# An antibody Fv against a Gordonia TY-Chap protein

The starting design was an antibody Fv directed at a TY-Chap central domain-containing protein from Gordonia, possibly a single domain of it.

Target: MANVDAVKSKVQEFLVSNLNNVGLTKDGFTIRNGSAQIFVSVRQWGDKDTLVKFEVPVLFDVPRSPELYEYIAFHASDWVFGTIGLNASDEDPGKVVITLEHSLQGDYLDEPELMEAVRLLAQIGDKIDDELKSQFGGTRFHEDD

Starting design: VH: DVQLKQSGPGLVQPSQSLSITCTVSGFSSSLYGFHWVRQSPGKGLEWLGVIEPFGSAIYNAAFISRLTISKDNSKSQVFFKMNSLQANDTGIYYCGREDSKGNILYWGQGTSVTVSS VL: DIQMTQTTSSLSASLGDRVTISCRASQDVDNYLNWYQQKPDGTVKLLIYYASNLQSGVPSRFSGSGSGTDYSLTISNLEQEDIATYFCQQLYKFPYTFGGGTKLEIK

The predicted pose of the binder on its target:
Amino acid sequence: MANVDAVKSKVQEFLVSNLNNVGLTKDGFTIRNGSAQIFVSVRQWGDKDTLVKFEVPVLFDVPRSPELYEYIAFHASDWVFGTIGLNASDEDPGKVVITLEHSLQGDYLDEPELMEAVRLLAQIGDKIDDELKSQFGGTRFHEDD
Amino acid sequence: DVQLKQSGPGLVQPSQSLSITCTVSGFSSSLYGFHWVRQSPGKGLEWLGVIEPFGSAIYNAAFISRLTISKDNSKSQVFFKMNSLQANDTGIYYCGREDSKGNILYWGQGTSVTVSS
Amino acid sequence: DIQMTQTTSSLSASLGDRVTISCRASQDVDNYLNWYQQKPDGTVKLLIYYASNLQSGVPSRFSGSGSGTDYSLTISNLEQEDIATYFCQQLYKFPYTFGGGTKLEIK
Repeated sequence: MANVDAVKSKVQEFLVSNLNNVGLTKDGFTIRNGSAQIFVSVRQWGDKDTLVKFEVPVLFDVPRSPELYEYIAFHASDWVFGTIGLNASDEDPGKVVITLEHSLQGDYLDEPELMEAVRLLAQIGDKIDDELKSQFGGTRFHEDD
Repeated sequence: DVQLKQSGPGLVQPSQSLSITCTVSGFSSSLYGFHWVRQSPGKGLEWLGVIEPFGSAIYNAAFISRLTISKDNSKSQVFFKMNSLQANDTGIYYCGREDSKGNILYWGQGTSVTVSS
Repeated sequence: DIQMTQTTSSLSASLGDRVTISCRASQDVDNYLNWYQQKPDGTVKLLIYYASNLQSGVPSRFSGSGSGTDYSLTISNLEQEDIATYFCQQLYKFPYTFGGGTKLEIK
């Protein structure tokens, strides 16, 4: 617990120094970058460590299917940075959210490492959203009518 | 068309909490953010925050310690809860649904809130 | 926070007039600026987004202009229904702050 507040302040400073529009959430921060939105949270990890977690929602309201599960099982780790996963939809048990997730150890995190993670996750998120939508359906974050 | 209907109490005592429900009708809005804006005689319009489609909320730093924005997409409802109200919190509170570009396009009718001492 | 200033708080004009309402930002907002109309009954309507784009369904007598820190809303050929308060809002940085408003009355 002692490190979480210090790491959260450090992360905020790094993000604000490099980006123009950093939003405040209860758990940390968010960055809107084009069609991608990246959520950054700072959490306790075990008794003494700090975790910085990145979540990038890639597609929303994706129908469940065996084809989707097989894709995730074989391809979630195809990227050098970040891992694709599924999260349940709170409102529709027949749907999932496809997310790109990554975690860094927070206690020694420096500005270059944080900003590289943000940049790479944004790039990877943008690359895969159209591809996965064409295969599995769903809606991109902020996709409109 | 999209319509936003607001409910909640009009009179609140100091130090009490304010809860407003914004109910959305028309085309489902699970894919759009919802903003909260208040209007007071002393400060005009103030942006309070937005809840994103994924369910995380972004807050004005001045309010984050006492404000919670949440939603229940299955009921097409967005919730506003603000604690520790004082006289200068008197005003009209609006919910608004953004369009695809992030502009507040659809506005609720407003909830008039008076904090009596 | 970015402060948005509308120096004219109240404005009177005649039917048919051309009126310009100004909005100044405390820093460059890169055209991320909207204009809203609030009718006397409290209803709020988006007029202009991204400094100069007319929202669908808004009469063409409304127009927006400006860049950087200085923006304007122009209403040509004023009509009775234009009695309202007009607000600018920047969407460049959180929090998305509003101007103080300009109340328009018809003589």

Numbering is sequential along each chain. Structures and outcomes alike came from computation, not from experiment.

CDR-H2 supplied much of the interface. VH Glu52 formed a salt bridge with target Arg32, while VH Pro53, Phe54 and Ser56 met target Phe141, Phe60 and Phe39, respectively. VH Tyr59 and nearby framework residues held target Leu24 and Lys26, and CDR-L3 engaged the same loop around Asn21.

## Round 1: VH Y59F/VL F94G

Given VH Y59F/VL F94G, the variant was expected to fall far short of the starting design in binding. VH Tyr59 had shared a backbone hydrogen bond with target Leu24, and VL Phe94 had rested against target Asn21 and Gly23. The variant could not be placed reliably, and neither substitution could be blamed alone.

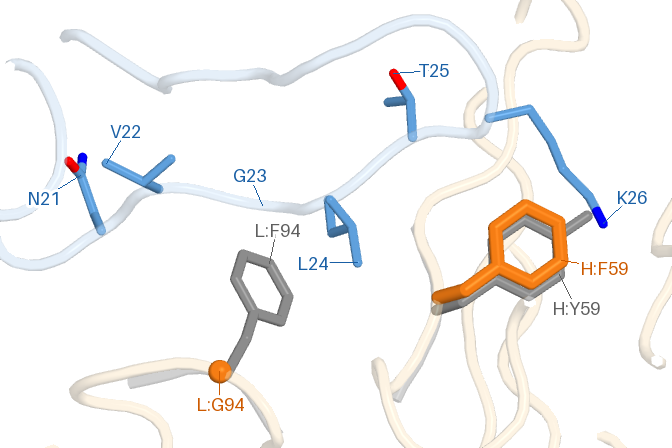
VH Y59F/VL F94G beside target Asn21 through Lys26, with old side chains gray, new ones orange and target residues blue. Throughout, dashed lines are the polar contacts of just the one model drawn; the text goes by what most predictions agree on, which may be fewer bonds.

## Round 2: VL F94L

The predicted consequence of VL F94L was weakened binding. Leucine still touched target Asn21 but lost the backbone hydrogen bond to it and the contact with Gly23, suggesting that hydrophobicity alone was insufficient here.

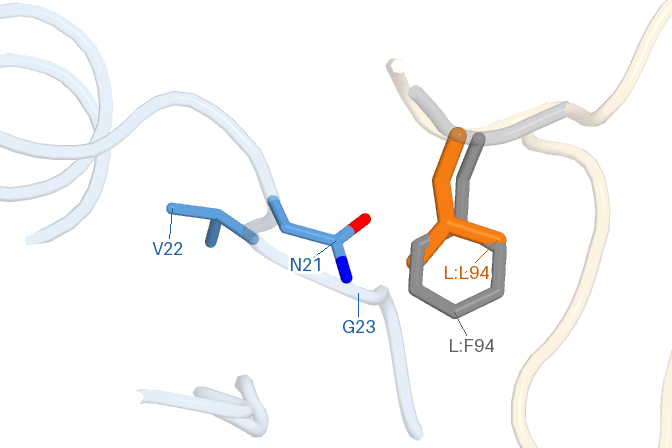
VL F94L beside target Asn21, Val22 and Gly23.

## Round 3: VH Y59N

VH Y59N was modeled and appeared to impair binding severely. No dependable pose emerged. Tyrosine had lain against target Lys26, a contact that the small, polar asparagine may have been unable to replace.

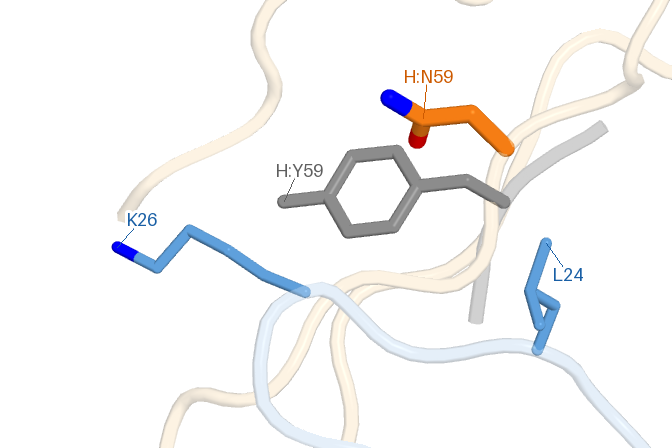
VH Y59N with target Leu24 and Lys26.

## Round 4: VH Y59W

With VH Y59W introduced, the computed verdict for binding was severe impairment. Again the complex was uncertain. Since a larger ring served no better than asparagine, tyrosine's particular fit beside target Leu24 and Lys26 probably mattered.

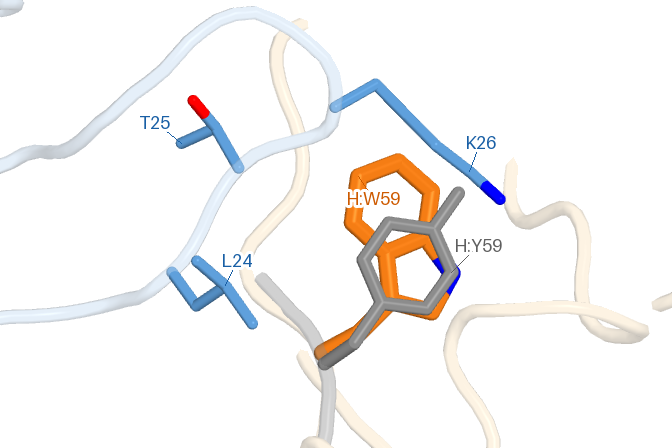
VH Y59W with target Leu24, Thr25 and Lys26.

## Round 5: VL K93L

VL K93L was evaluated for its effect on binding, and the prediction was roughly neutral. Leucine kept lysine's contact with target Asn20 and added Asn21, while VH Leu31 left target Thr139. The charge seemed dispensable, but the starting design remained the current lead.

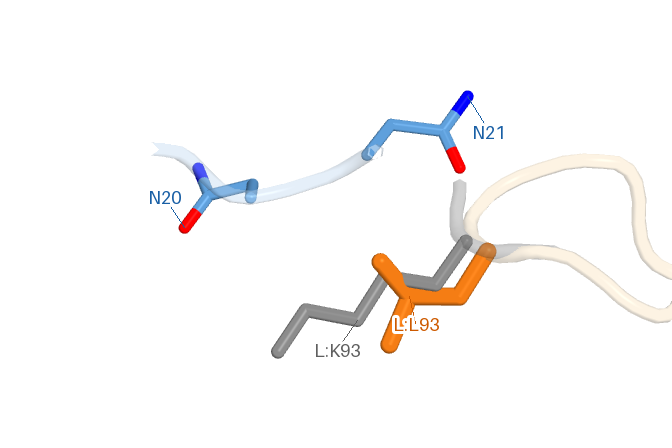
VL K93L near target Asn20 and Asn21.

## Round 6: VL F94P

The modeled grip of the VL F94P variant loosened. Proline touched target Asn21, Val22 and Gly23, but the backbone hydrogen bond to Asn21 disappeared, perhaps because proline lacks an amide hydrogen and constrains the loop. The salt bridge from VH Glu52 to target Arg32 was also lost.

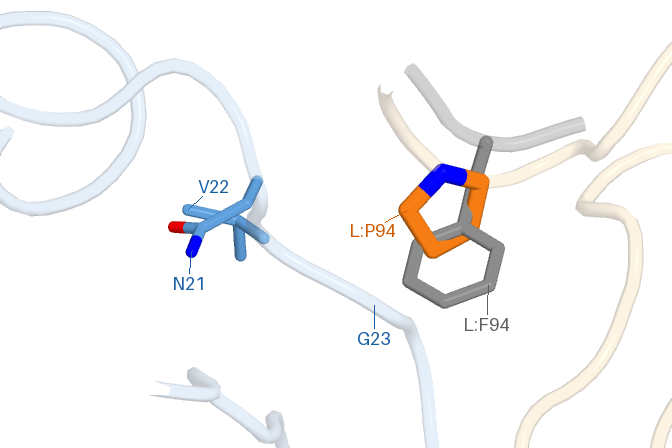
VL F94P against target Asn21, Val22 and Gly23.

## Round 7: VH E52A

Given VH E52A, the variant was expected to surpass the current lead in binding. Alanine gave up target Arg32 and Gln37 while keeping Phe141. The pose shifted, and VH Leu31, Pro53 and Phe54 left target Thr139, Phe141 and Pro57, respectively. These losses did not explain the gain; possibly burying a carboxylate beside Phe141 had cost more than the salt bridge repaid. The substitution was carried forward.

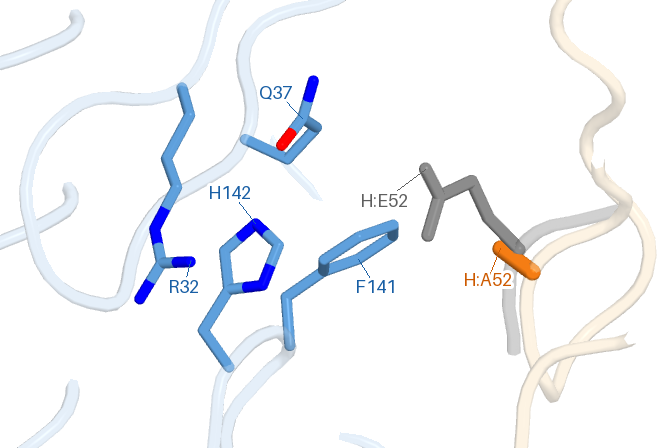
VH E52A among target Arg32, Gln37, Phe141 and His142.

## Round 8: VH I58T/VL K93G

The predicted consequence of VH I58T/VL K93G was weaker binding than the current lead's. Threonine retained target Gly23 and Thr30, but glycine only grazed target Asn20 and Asn21, and VL Phe94 lost its backbone hydrogen bond to Asn21. Reduced nonpolar surface or a more flexible CDR-L3 could have been responsible.

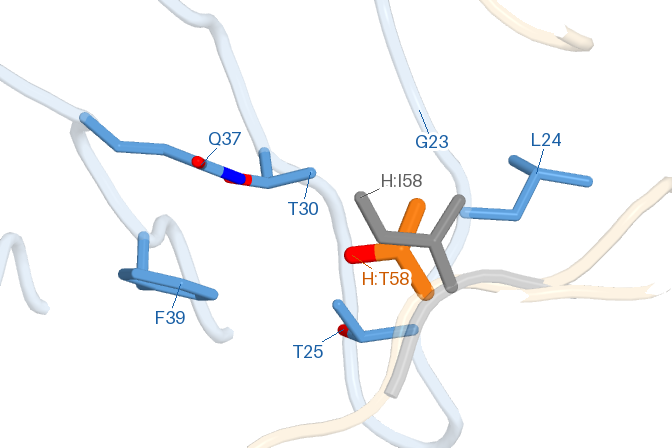
VH I58T with target Gly23, Thr30, Gln37 and Phe39.

## Round 9: VH A52E/VL Y92I

When modeled, VH A52E/VL Y92I appeared to impair binding. The restored glutamate merely brushed target Gln37 and His142, lacking both alanine's Phe141 contact and the old salt bridge. Isoleucine scarcely reached target Asn20, where tyrosine had rested. Either change might have outweighed the return of VH Phe54 to target Pro57.

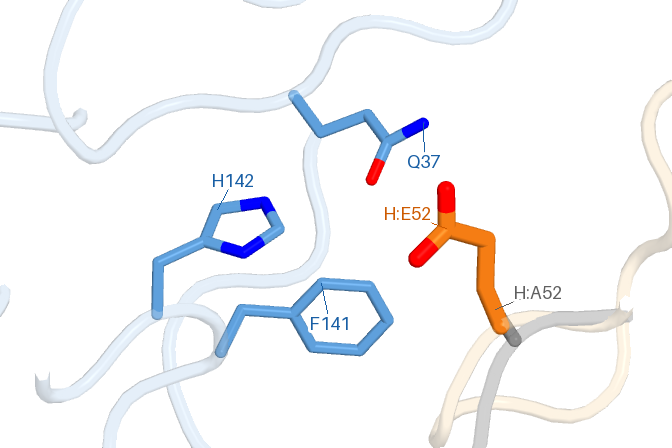
VH A52E near target Gln37, Phe141 and His142.

## Round 10: VH L31I/VH S56Y/VL Y32K

With VH L31I/VH S56Y/VL Y32K introduced, the computed verdict for binding was improvement. VH Tyr56 offered target Phe39 an aromatic partner in place of serine. VH Ile31 made only glancing contacts, and VL position 32 still made no steady ones. Elsewhere, VH Ser30 gained a hydrogen bond to target Glu91, and VH Pro53 met target Phe60. Aromatic packing was a plausible cause, though not isolated. All three substitutions entered the current lead.

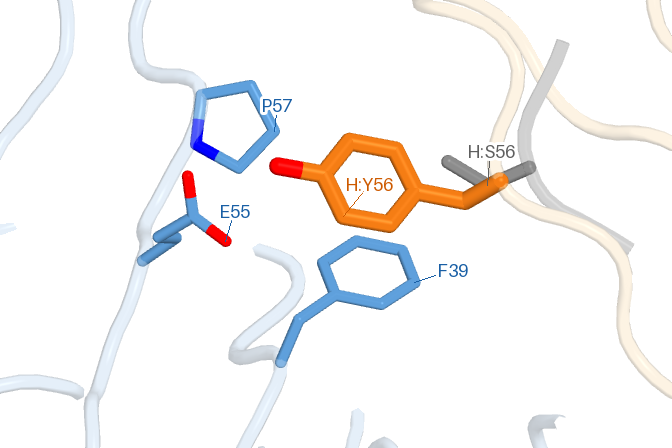
VH S56Y beside target Phe39, Glu55 and Pro57.

## Round 11: VH P53I/Y59V

VH P53I/Y59V was evaluated, and the prediction for binding was strongly unfavorable. Proline had touched target Phe60 and Phe141, and tyrosine Leu24 and Lys26; the variant had no trustworthy pose. This echoed earlier replacements of VH Tyr59, although losing proline may have contributed.

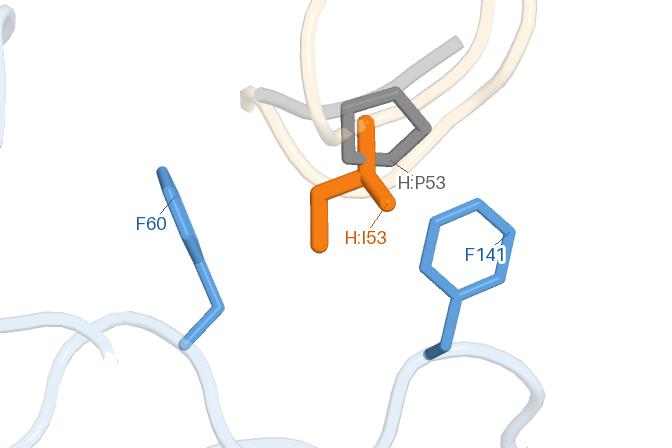
VH P53I with target Phe60 and Phe141.

## Round 12: VH A52L/F54S/I58L

The modeled grip of the VH A52L/F54S/I58L variant loosened. VH Leu52 kept target Phe141, but VH Leu58 lost target Gly23. VH Ser54 touched target Phe60 and Phe141 while surrendering Pro57 and Val97, and the recent gains at VH Ser30 and Pro53 vanished. Removing a ring from a hydrophobic patch was one likely cost.

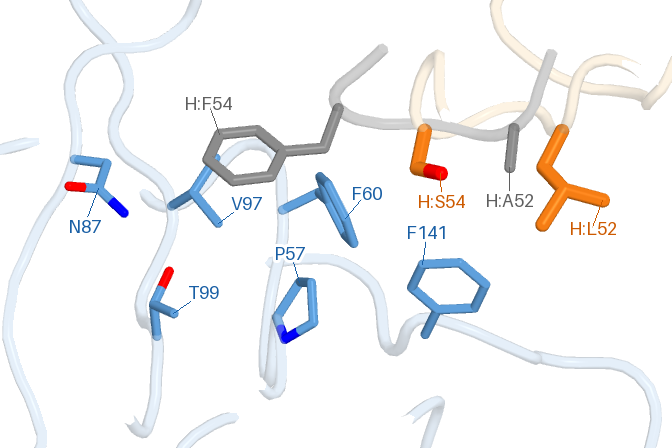
VH A52L/F54S among target Pro57, Phe60, Val97 and Phe141.

## Round 13: VH I31K

Given VH I31K, the variant was expected to roughly equal the current lead in binding. Isoleucine had skimmed target Phe60, Asp61 and Thr139; lysine found no steady partner. VH Ser30 and Pro53 lost target Glu91 and Phe60, respectively, suggesting that those contacts mattered little. The substitution was not retained.

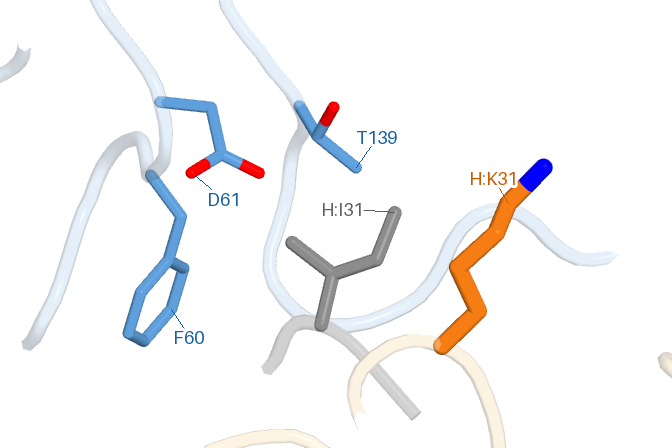
VH I31K near target Phe60, Asp61 and Thr139.

## Round 14: VH I58W/VL F94Q

The predicted consequence of VH I58W/VL F94Q was strengthened binding. Tryptophan kept target Gly23 and Thr30 and extended across Thr25, Gln37, Phe39 and Phe141. Glutamine gave up phenylalanine's packing but hydrogen-bonded to target Asn21, a natural partner for another amide.

As the pose shifted, VH Tyr56 reached target Phe60 and Phe141, and VH Tyr32 gained a hydrogen bond to target Asp145, while VH Ser30 and Pro53 left target Glu91 and Phe60. Broader aromatic packing probably helped, but neither substitution was tested alone. Both were kept.

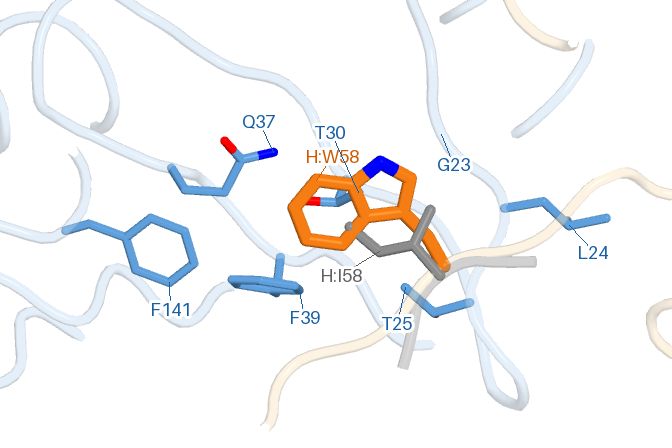
VH I58W against target Gly23, Thr25, Thr30, Gln37, Phe39 and Phe141.

## The resulting design

The best design combined VH L31I/E52A/S56Y/I58W with VL Y32K/F94Q. Its interface was confidently modeled, and it was predicted to bind far better than the start.

Final design: VH: DVQLKQSGPGLVQPSQSLSITCTVSGFSSSIYGFHWVRQSPGKGLEWLGVIAPFGYAWYNAAFISRLTISKDNSKSQVFFKMNSLQANDTGIYYCGREDSKGNILYWGQGTSVTVSS VL: DIQMTQTTSSLSASLGDRVTISCRASQDVDNKLNWYQQKPDGTVKLLIYYASNLQSGVPSRFSGSGSGTDYSLTISNLEQEDIATYFCQQLYKQPYTFGGGTKLEIK

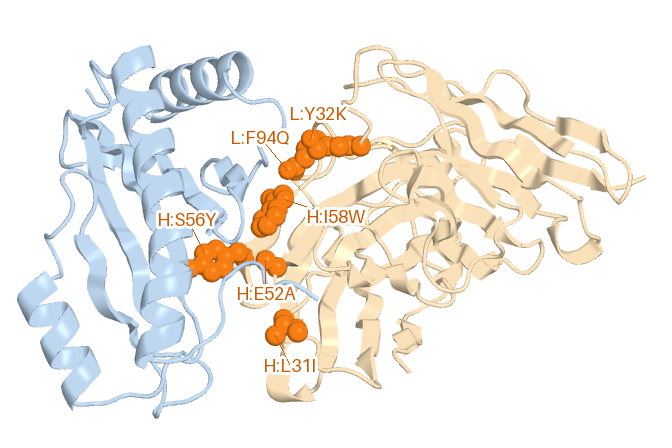
The whole complex, with the target pale blue, the binder pale orange and substituted side chains as orange spheres.

The predictions favored an aromatic CDR-H2, with VH Phe54, Tyr56 and Trp58 covering target Phe39, Phe60 and Phe141, although the evidence for each came from combined substitutions. They preferred small, neutral alanine at VH 52 and tyrosine at VH 59, beside target Leu24 and Lys26. In CDR-L3, they favored hydrogen bonding to target Asn21, supplied by VL Gln94 and Tyr96. VH 31 and VL 93 tolerated some variation. The predictions argued against glutamate at VH 52, leucine or proline at VL 94 and, most strongly, replacing VH Tyr59.